# A minibinder against a Cyclobacteriaceae nucleotidyltransferase

The target is a predicted nucleotidyltransferase from Cyclobacteriaceae, possibly a single domain of the full protein. Its binding site is a helical surface of mixed hydrophobic and charged side chains, together with an adjoining strand and nearby loops.

Target sequence: MKTGLSKEVWNEITEVFEKFTKINQVILFGSRAMGNFREGSDIDLAVKGDHIVLKDLLDIEVALEDLELIYKIDLVDFNKINNPELQAHIDRVGMVVYSKKMNKIDTTSLKTS

Starting sequence of the 87-residue helical minibinder: DDDDPTEEDRRLERYIRRKLDYIQNAIDGGSKNFDYYSYIVEVAIKAVDDYLRRKRRSLSRRRRRLFRRLRKSLRVLLRMVDRFKRQ

A model of the two together, with the target as the first chain:
Amino acid sequence: MKTGLSKEVWNEITEVFEKFTKINQVILFGSRAMGNFREGSDIDLAVKGDHIVLKDLLDIEVALEDLELIYKIDLVDFNKINNPELQAHIDRVGMVVYSKKMNKIDTTSLKTS
Amino acid sequence: DDDDPTEEDRRLERYIRRKLDYIQNAIDGGSKNFDYYSYIVEVAIKAVDDYLRRKRRSLSRRRRRLFRRLRKSLRVLLRMVDRFKRQ
Repeated sequence: MKTGLSKEVWNEITEVFEKFTKINQVILFGSRAMGNFREGSDIDLAVKGDHIVLKDLLDIEVALEDLELIYKIDLVDFNKINNPELQAHIDRVGMVVYSKKMNKIDTTSLKTS
Repeated sequence: DDDDPTEEDRRLERYIRRKLDYIQNAIDGGSKNFDYYSYIVEVAIKAVDDYLRRKRRSLSRRRRRLFRRLRKSLRVLLRMVDRFKRQ
């Protein structure tokens, strides 16, 4: 895979994100998204979600560190990025690596009157 | 009993938790005083390291685990602050 990370590594990472219900989507960026990574390169992730505060990011990164992977995993809150170069980079090369499974809303109940 | 925290133990835990809360709340509130926060976190990490070294024979397994997890939180926060400085 072009990211340099195994399916097993990605499964462990996504299992962590599943525990944090505020997180709707995770986007890989940086060297691993561009394909110019080295074997020990960081894993750079932007998160999208509902009302994310720094404690949420801290708790997630700590949970990711509990996996004891050899990679450093760095999180940024996508909605709080104020650096235009970083936003453009993520827009250009970002790869969605996790999306929260969403239950379908039963619209037949809402349409009945 | 061996699992009860000492006064020194409770004081250190409270100090670390207050620093974590302070920095997180300040950054969420828009503060960009990142060099100062890095300094605070580094001091806190050193305090935990020194305490774990001094108490390695007397600290209960549960308390040692607590301080190791607090240190992990501090290390992660330090990395986050360092990233913010580069933005």

None of these binders has been made or assayed, so every structure and binding effect is computed rather than measured. In each round, a script makes substitutions in the parent sequence, the best binder up to that point.

## The N-terminal loop and helix 2

Round 1 evaluates Asp4→Gly, and the result is predicted to bind more tightly than the starting design. Position 4 lies in the binder's N-terminal loop, where neither residue keeps a stable contact with the target. Glycine removes a negative charge and frees the backbone, but the contacts do not explain the gain. The variant becomes the parent sequence.

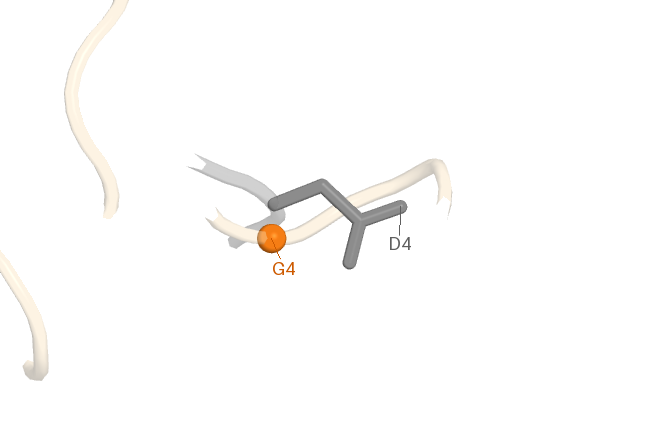
Asp4→Gly, with the old side chain in gray and the new residue in orange; target residues, blue in close-ups, are too distant to appear here. Dashes in these pictures mark polar contacts in a single prediction; the discussion ignores those that don't recur across predictions.

In round 2, Tyr36→Arg yields a binder predicted to be about equivalent to the parent sequence. Neither the aromatic ring nor the positively charged arginine engages the target steadily from this helix 2 position, which may be why such different side chains perform alike. The parent sequence keeps Tyr36.

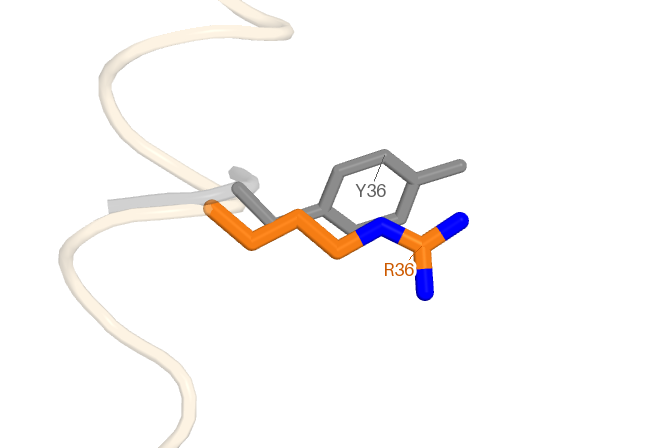
Tyr36→Arg, with no target residue near enough to draw.

## Contacts from helices 1 and 3

The affinity of the round 3 variant, Asp28→Phe + Arg83→Ser, is estimated to be far lower than that of the parent sequence. In binder helix 1, Asp28 rests against target Val53 and Leu54 and hydrogen-bonds to the Leu54 backbone. In helix 3, Arg83 forms salt bridges with target Glu61 and Asp74, lies against Asp74, and hydrogen-bonds to the backbone of target Leu75.

The variant cannot be placed reliably on the target and is dropped. Phenylalanine cannot supply aspartate's hydrogen bond, and serine lacks arginine's reach and charge, so either substitution or both could be responsible.

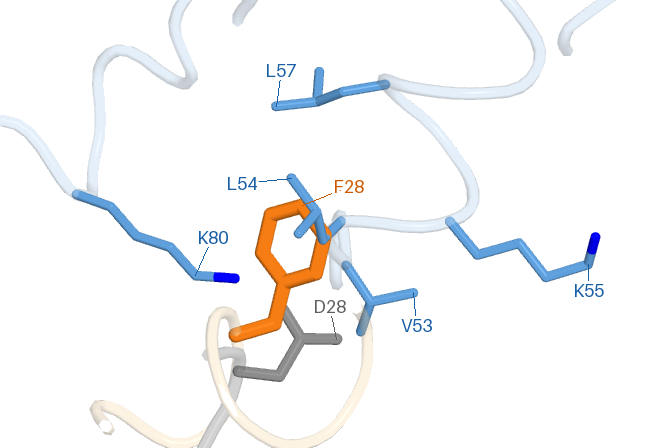
Asp28→Phe, overlaid on the earlier design's pose beside target Val53, Leu54, Lys55, Leu57 and Lys80.

Round 4 examines Arg69→Gln, and the resulting binder is predicted to be much looser than the parent sequence. Arg69, in binder helix 3, forms a salt bridge with target Asp66, whereas glutamine only grazes target Val62 and Asp66. A neutral amide seems a poor replacement for a positive charge opposite this carboxylate. Arg69 stays.

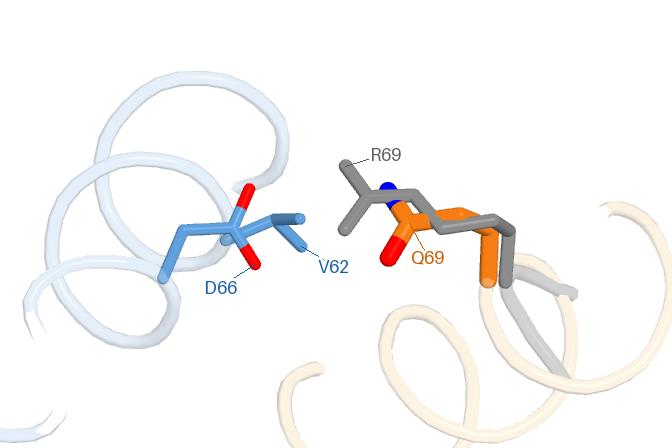
Arg69→Gln beside target Val62 and Asp66.

Applied in round 5, Lys72→His + Arg83→Tyr yields far weaker predicted binding than the parent sequence. Binder Lys72, also in helix 3, leans on target Val62 and pairs with target Asp66, while Arg83 links target Glu61, Asp74 and the Leu75 backbone. The variant has no dependable bound orientation and is set aside. Histidine is mostly neutral and tyrosine is uncharged, so lost charge pairing is a plausible cause, though the two effects cannot be separated.

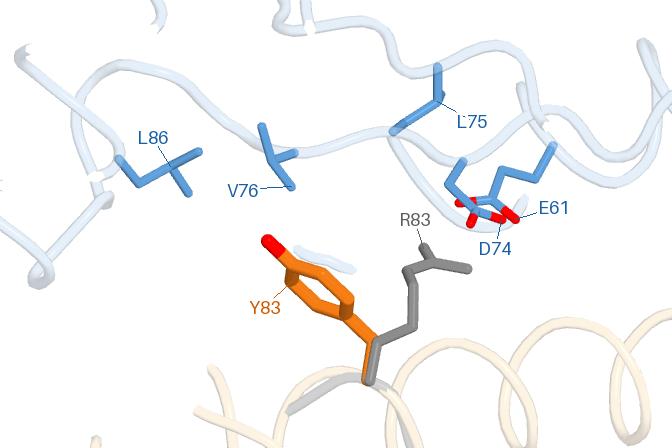
Arg83→Tyr, overlaid on the earlier design's pose near target Glu61, Asp74 and Leu75.

For round 6, the Leu77→Val variant's affinity is estimated to fall far below that of the parent sequence. Leu77 in binder helix 3 only brushes target Leu54 and Leu58, yet with valine no convincing complex emerges. Such light contacts hardly account for the loss. Valine is shorter, β-branched and less suited to a helix, so it may disturb the binder's own packing. Leucine is retained.

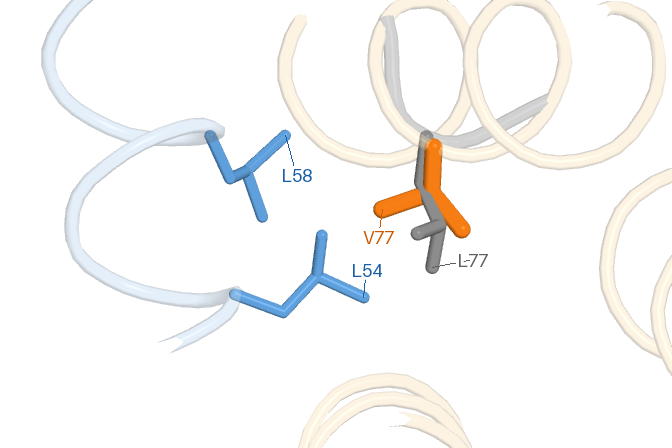
Leu77→Val, overlaid on the earlier design's pose with target Leu54 and Leu58.

In round 7 it is Arg79→Ala that is evaluated, and the modelled binding is much weaker than that of the parent sequence. From binder helix 3, Arg79 makes salt bridges with target Glu61, Glu65 and Asp74, while alanine makes no lasting contact. This acidic cluster probably rewards a long, positive side chain, which a methyl group cannot mimic. The substitution is discarded.

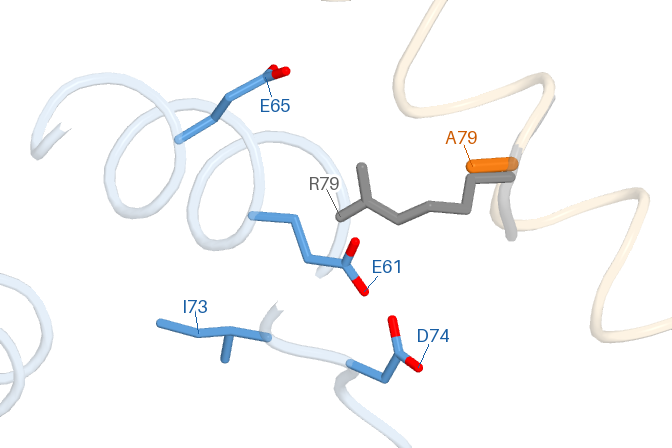
Arg79→Ala with target Glu61, Glu65, Ile73 and Asp74.

## The N-terminal loop and the face of helix 3

Pro5→Ala, in round 8, yields a binder predicted to be looser than the parent sequence. Neither residue holds a contact with the target from this loop position, so the interface offers no explanation. Proline restricts the backbone and might help organize the approach to helix 1. Pro5 remains.

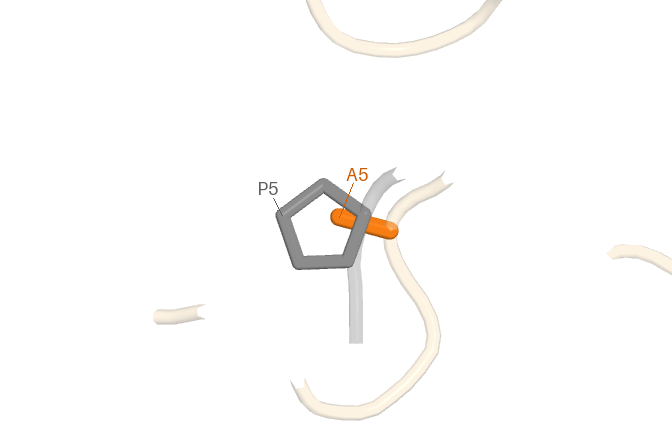
Pro5→Ala, with no target residue within drawing range.

The round 9 variant, Arg83→Glu, has an estimated affinity far below that of the parent sequence. It has no reliable placement on the target and is not kept. Glutamate would bring a negative charge toward target Glu61 and Asp74, and it cannot donate arginine's hydrogen bond to the target's Leu75 backbone. This round isolates position 83, although a charge reversal may be harsher than the neutral replacements in rounds 3 and 5.

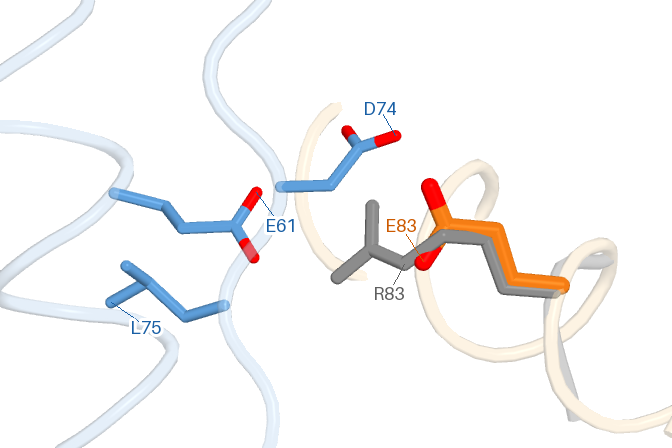
Arg83→Glu, overlaid on the earlier design's pose with target Glu61, Asp74 and Leu75.

Round 10 evaluates Lys72→Ser, and the result is expected to bind much more loosely than the parent sequence. Binder Lys72 offers a hydrocarbon stem to target Val62 and a charged tip to target Asp66. Serine has neither, which may be why the variant's bound position is uncertain. Lysine stays.

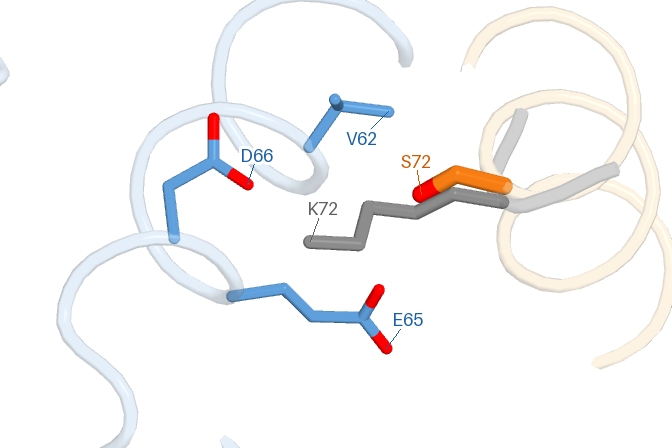
Binder Lys72→Ser beside target Val62, Glu65 and Asp66.

In round 11, Met80→Leu yields a far looser binder than the parent sequence, according to the prediction. Met80 in binder helix 3 nestles among target Leu54, Leu57, Leu58 and Glu61. Leucine keeps only the packing against Leu54 and Leu58, and binder Arg79 also loses its salt bridge with target Asp74. Hydrophobicity alone appears insufficient: the flexible, unbranched methionine probably reaches surfaces that a branched leucine cannot. The parent sequence is unchanged.

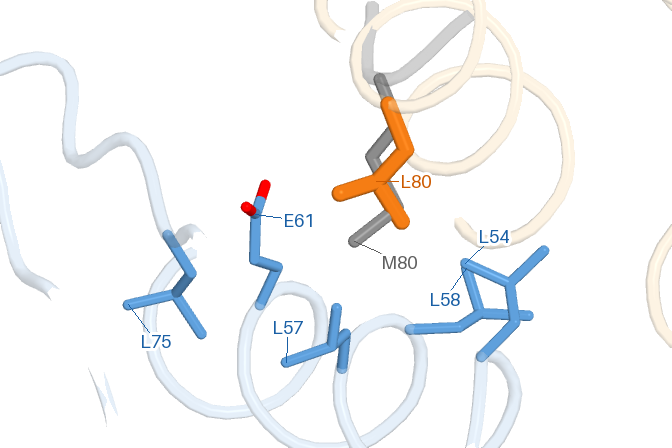
Met80→Leu among target Leu54, Leu57, Leu58, Glu61 and Leu75.

The affinity of round 12's Arg79→Tyr + Phe84→Met variant is estimated to be much lower than that of the parent sequence. Tyrosine removes the charge that pairs with target Glu61, Glu65 and Asp74, and methionine replaces the helix 3 ring that lies against target Leu54. No trustworthy complex results, and the pair is dropped. Round 7 suggests that losing Arg79 could be enough, but the effect of Phe84→Met alone is unknown.

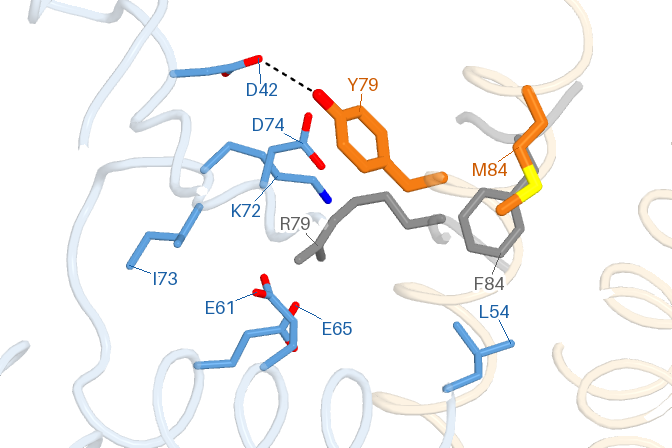
Arg79→Tyr + Phe84→Met, with target residues including Leu54, Glu61, Glu65 and Asp74.

## Outlying positions and the helix 3 contacts

Round 13 examines Asp2→Pro + Arg11→Ala, and the resulting binder is predicted to be tighter than the parent sequence. Binder position 2 is in the N-terminal loop and position 11 is in helix 1, and neither has a persistent target contact before or after. Proline may stiffen the loop and alanine suits a helix, but the contacts leave the gain unexplained, and neither substitution can be credited alone. Both join Gly4 in the new parent sequence.

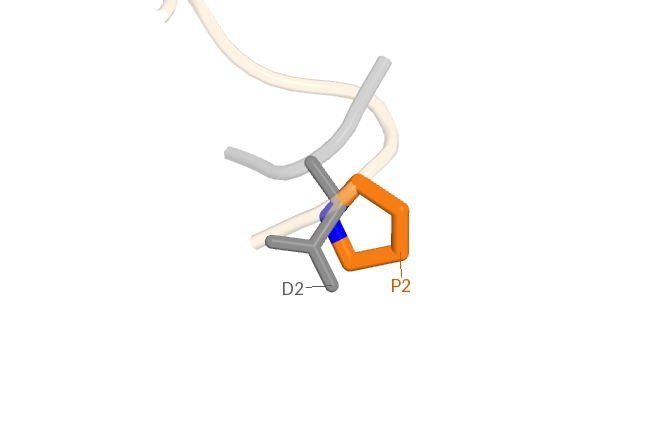
Asp2→Pro, with no target residue close enough to show.

Val76→Lys + Arg83→Asn, applied in round 14, yields much weaker computed binding than the parent sequence. Val76 in binder helix 3 sits against target Leu58, Glu61 and Val62, a largely nonpolar spot where a long, charged lysine may fit poorly. Asparagine is shorter than Arg83 and cannot form its salt bridges with target Glu61 and Asp74. Either change could explain why the variant finds no well-defined position on the target, and neither is carried forward.

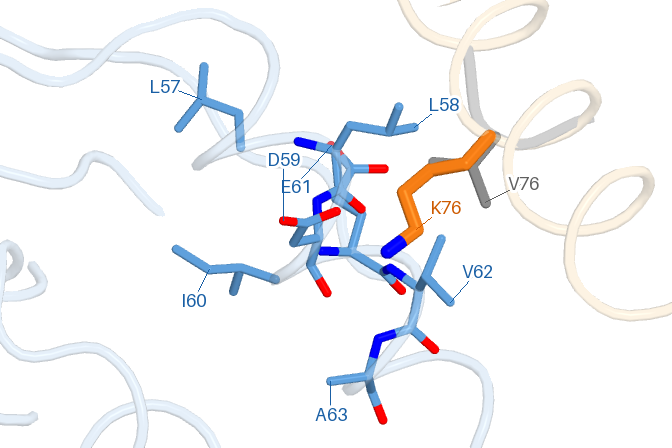
Binder Val76→Lys, overlaid on the earlier design's pose near target Leu58, Glu61 and Val62.

In round 15, the Tyr39→Ala variant's affinity is estimated to be lower than that of the parent sequence. Neither side chain touches the target consistently from binder helix 2, but binder Lys72 loses its packing against target Glu65. Removing a large ring may therefore act indirectly, perhaps by shifting how the binder's helices sit together. Tyr39 is kept.

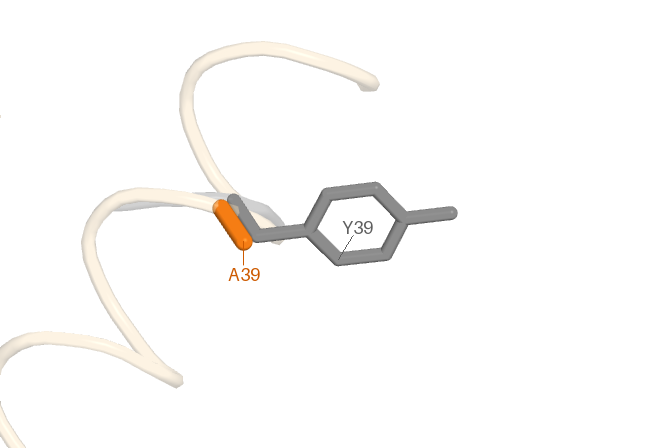
Tyr39→Ala, with the target too far away to be drawn.

Round 16 evaluates Arg69→Gln again, now alongside Pro2 and Ala11, and the result is predicted to bind far more loosely than the parent sequence. The salt bridge with target Asp66 disappears, and this time glutamine holds no stable target contact at all. Agreement with round 4 strengthens the inference that the charge matters, and arginine remains.

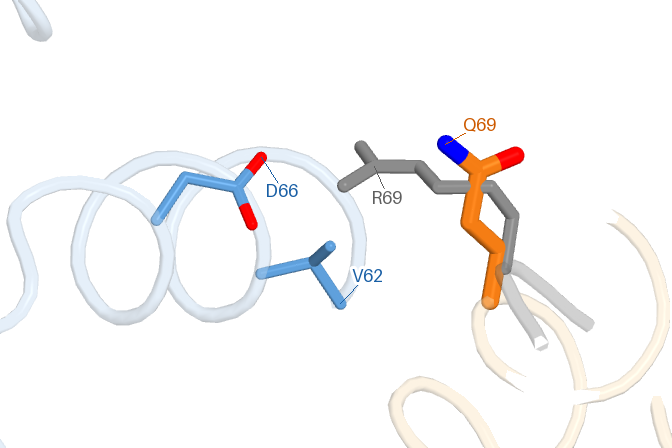
Arg69→Gln shown with target Val62 and Asp66.

In round 17, Met80→Pro yields a binder expected to be much looser than the parent sequence. Proline cannot match methionine's reach across target Leu54, Leu57, Leu58 and Glu61, and, lacking a backbone amide hydrogen, it may also distort helix 3. The variant's binding geometry is unresolved, and Met80 stays.

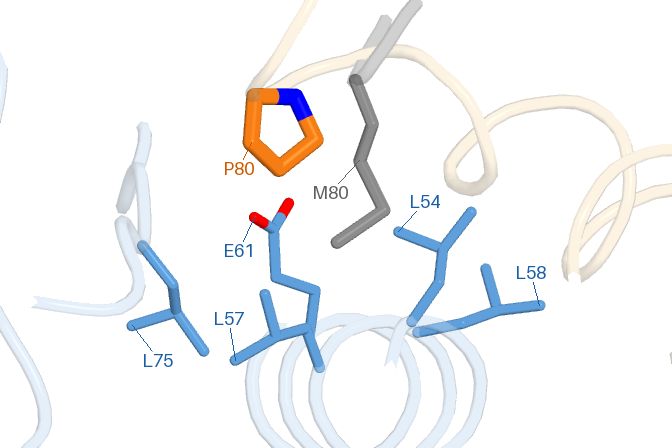
Met80→Pro, overlaid on the earlier design's pose with target Leu54, Leu57, Leu58, Glu61 and Leu75.

## The whole interface

The best design comes from round 13 and carries Asp2→Pro + Asp4→Gly + Arg11→Ala. Its complex is modelled with confidence, and it is predicted to bind far better than the starting design, although none of these positions contacts the target steadily.

Final sequence: DPDGPTEEDRALERYIRRKLDYIQNAIDGGSKNFDYYSYIVEVAIKAVDDYLRRKRRSLSRRRRRLFRRLRKSLRVLLRMVDRFKRQ

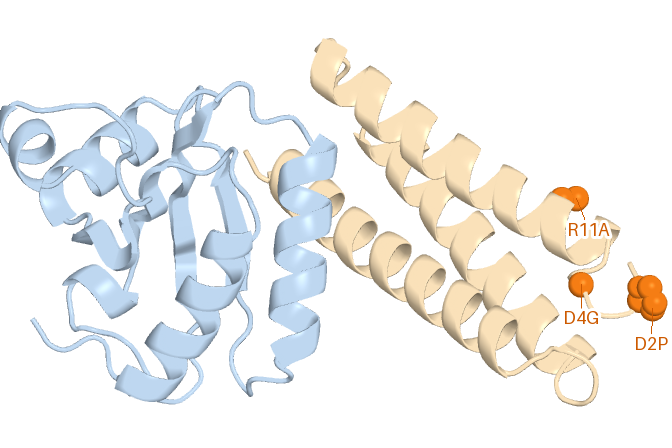
The final complex, with the target in pale blue, the binder in pale orange and the side chains that differ from the start as orange spheres.

## What the site wants from a binder

The predictions favor a helix that lays nonpolar side chains on the target's leucine-rich patch and flanks them with long, positive ones. Binder Arg69 and Lys72 pair with target Asp66, and binder Arg83 engages target Glu61, Asp74 and the Leu75 backbone. Arginine is also favored at binder position 79, although its partners vary: in the final complex it pairs with target Glu65 and lies near the like charge of the target's own Lys72.

At the nonpolar center, the predictions favor methionine at binder position 80 over leucine or proline, and leucine over valine at 77. Binder Val76 and Phe84 extend this surface, while Gln24, Ile27 and Asp28 in helix 1 gather around target Leu54. These five are never varied alone, so the case for them rests mainly on their modelled contacts.

The changes to avoid, as predicted, are removing or reversing the positive interface charges of helix 3, reshaping its hydrophobic side chains even conservatively, and inserting proline at its contact face. The predicted gains come from the binder's N-terminal region, away from the interface, but positions without target contacts still need care, since Pro5 and Tyr39 are both favored over alanine.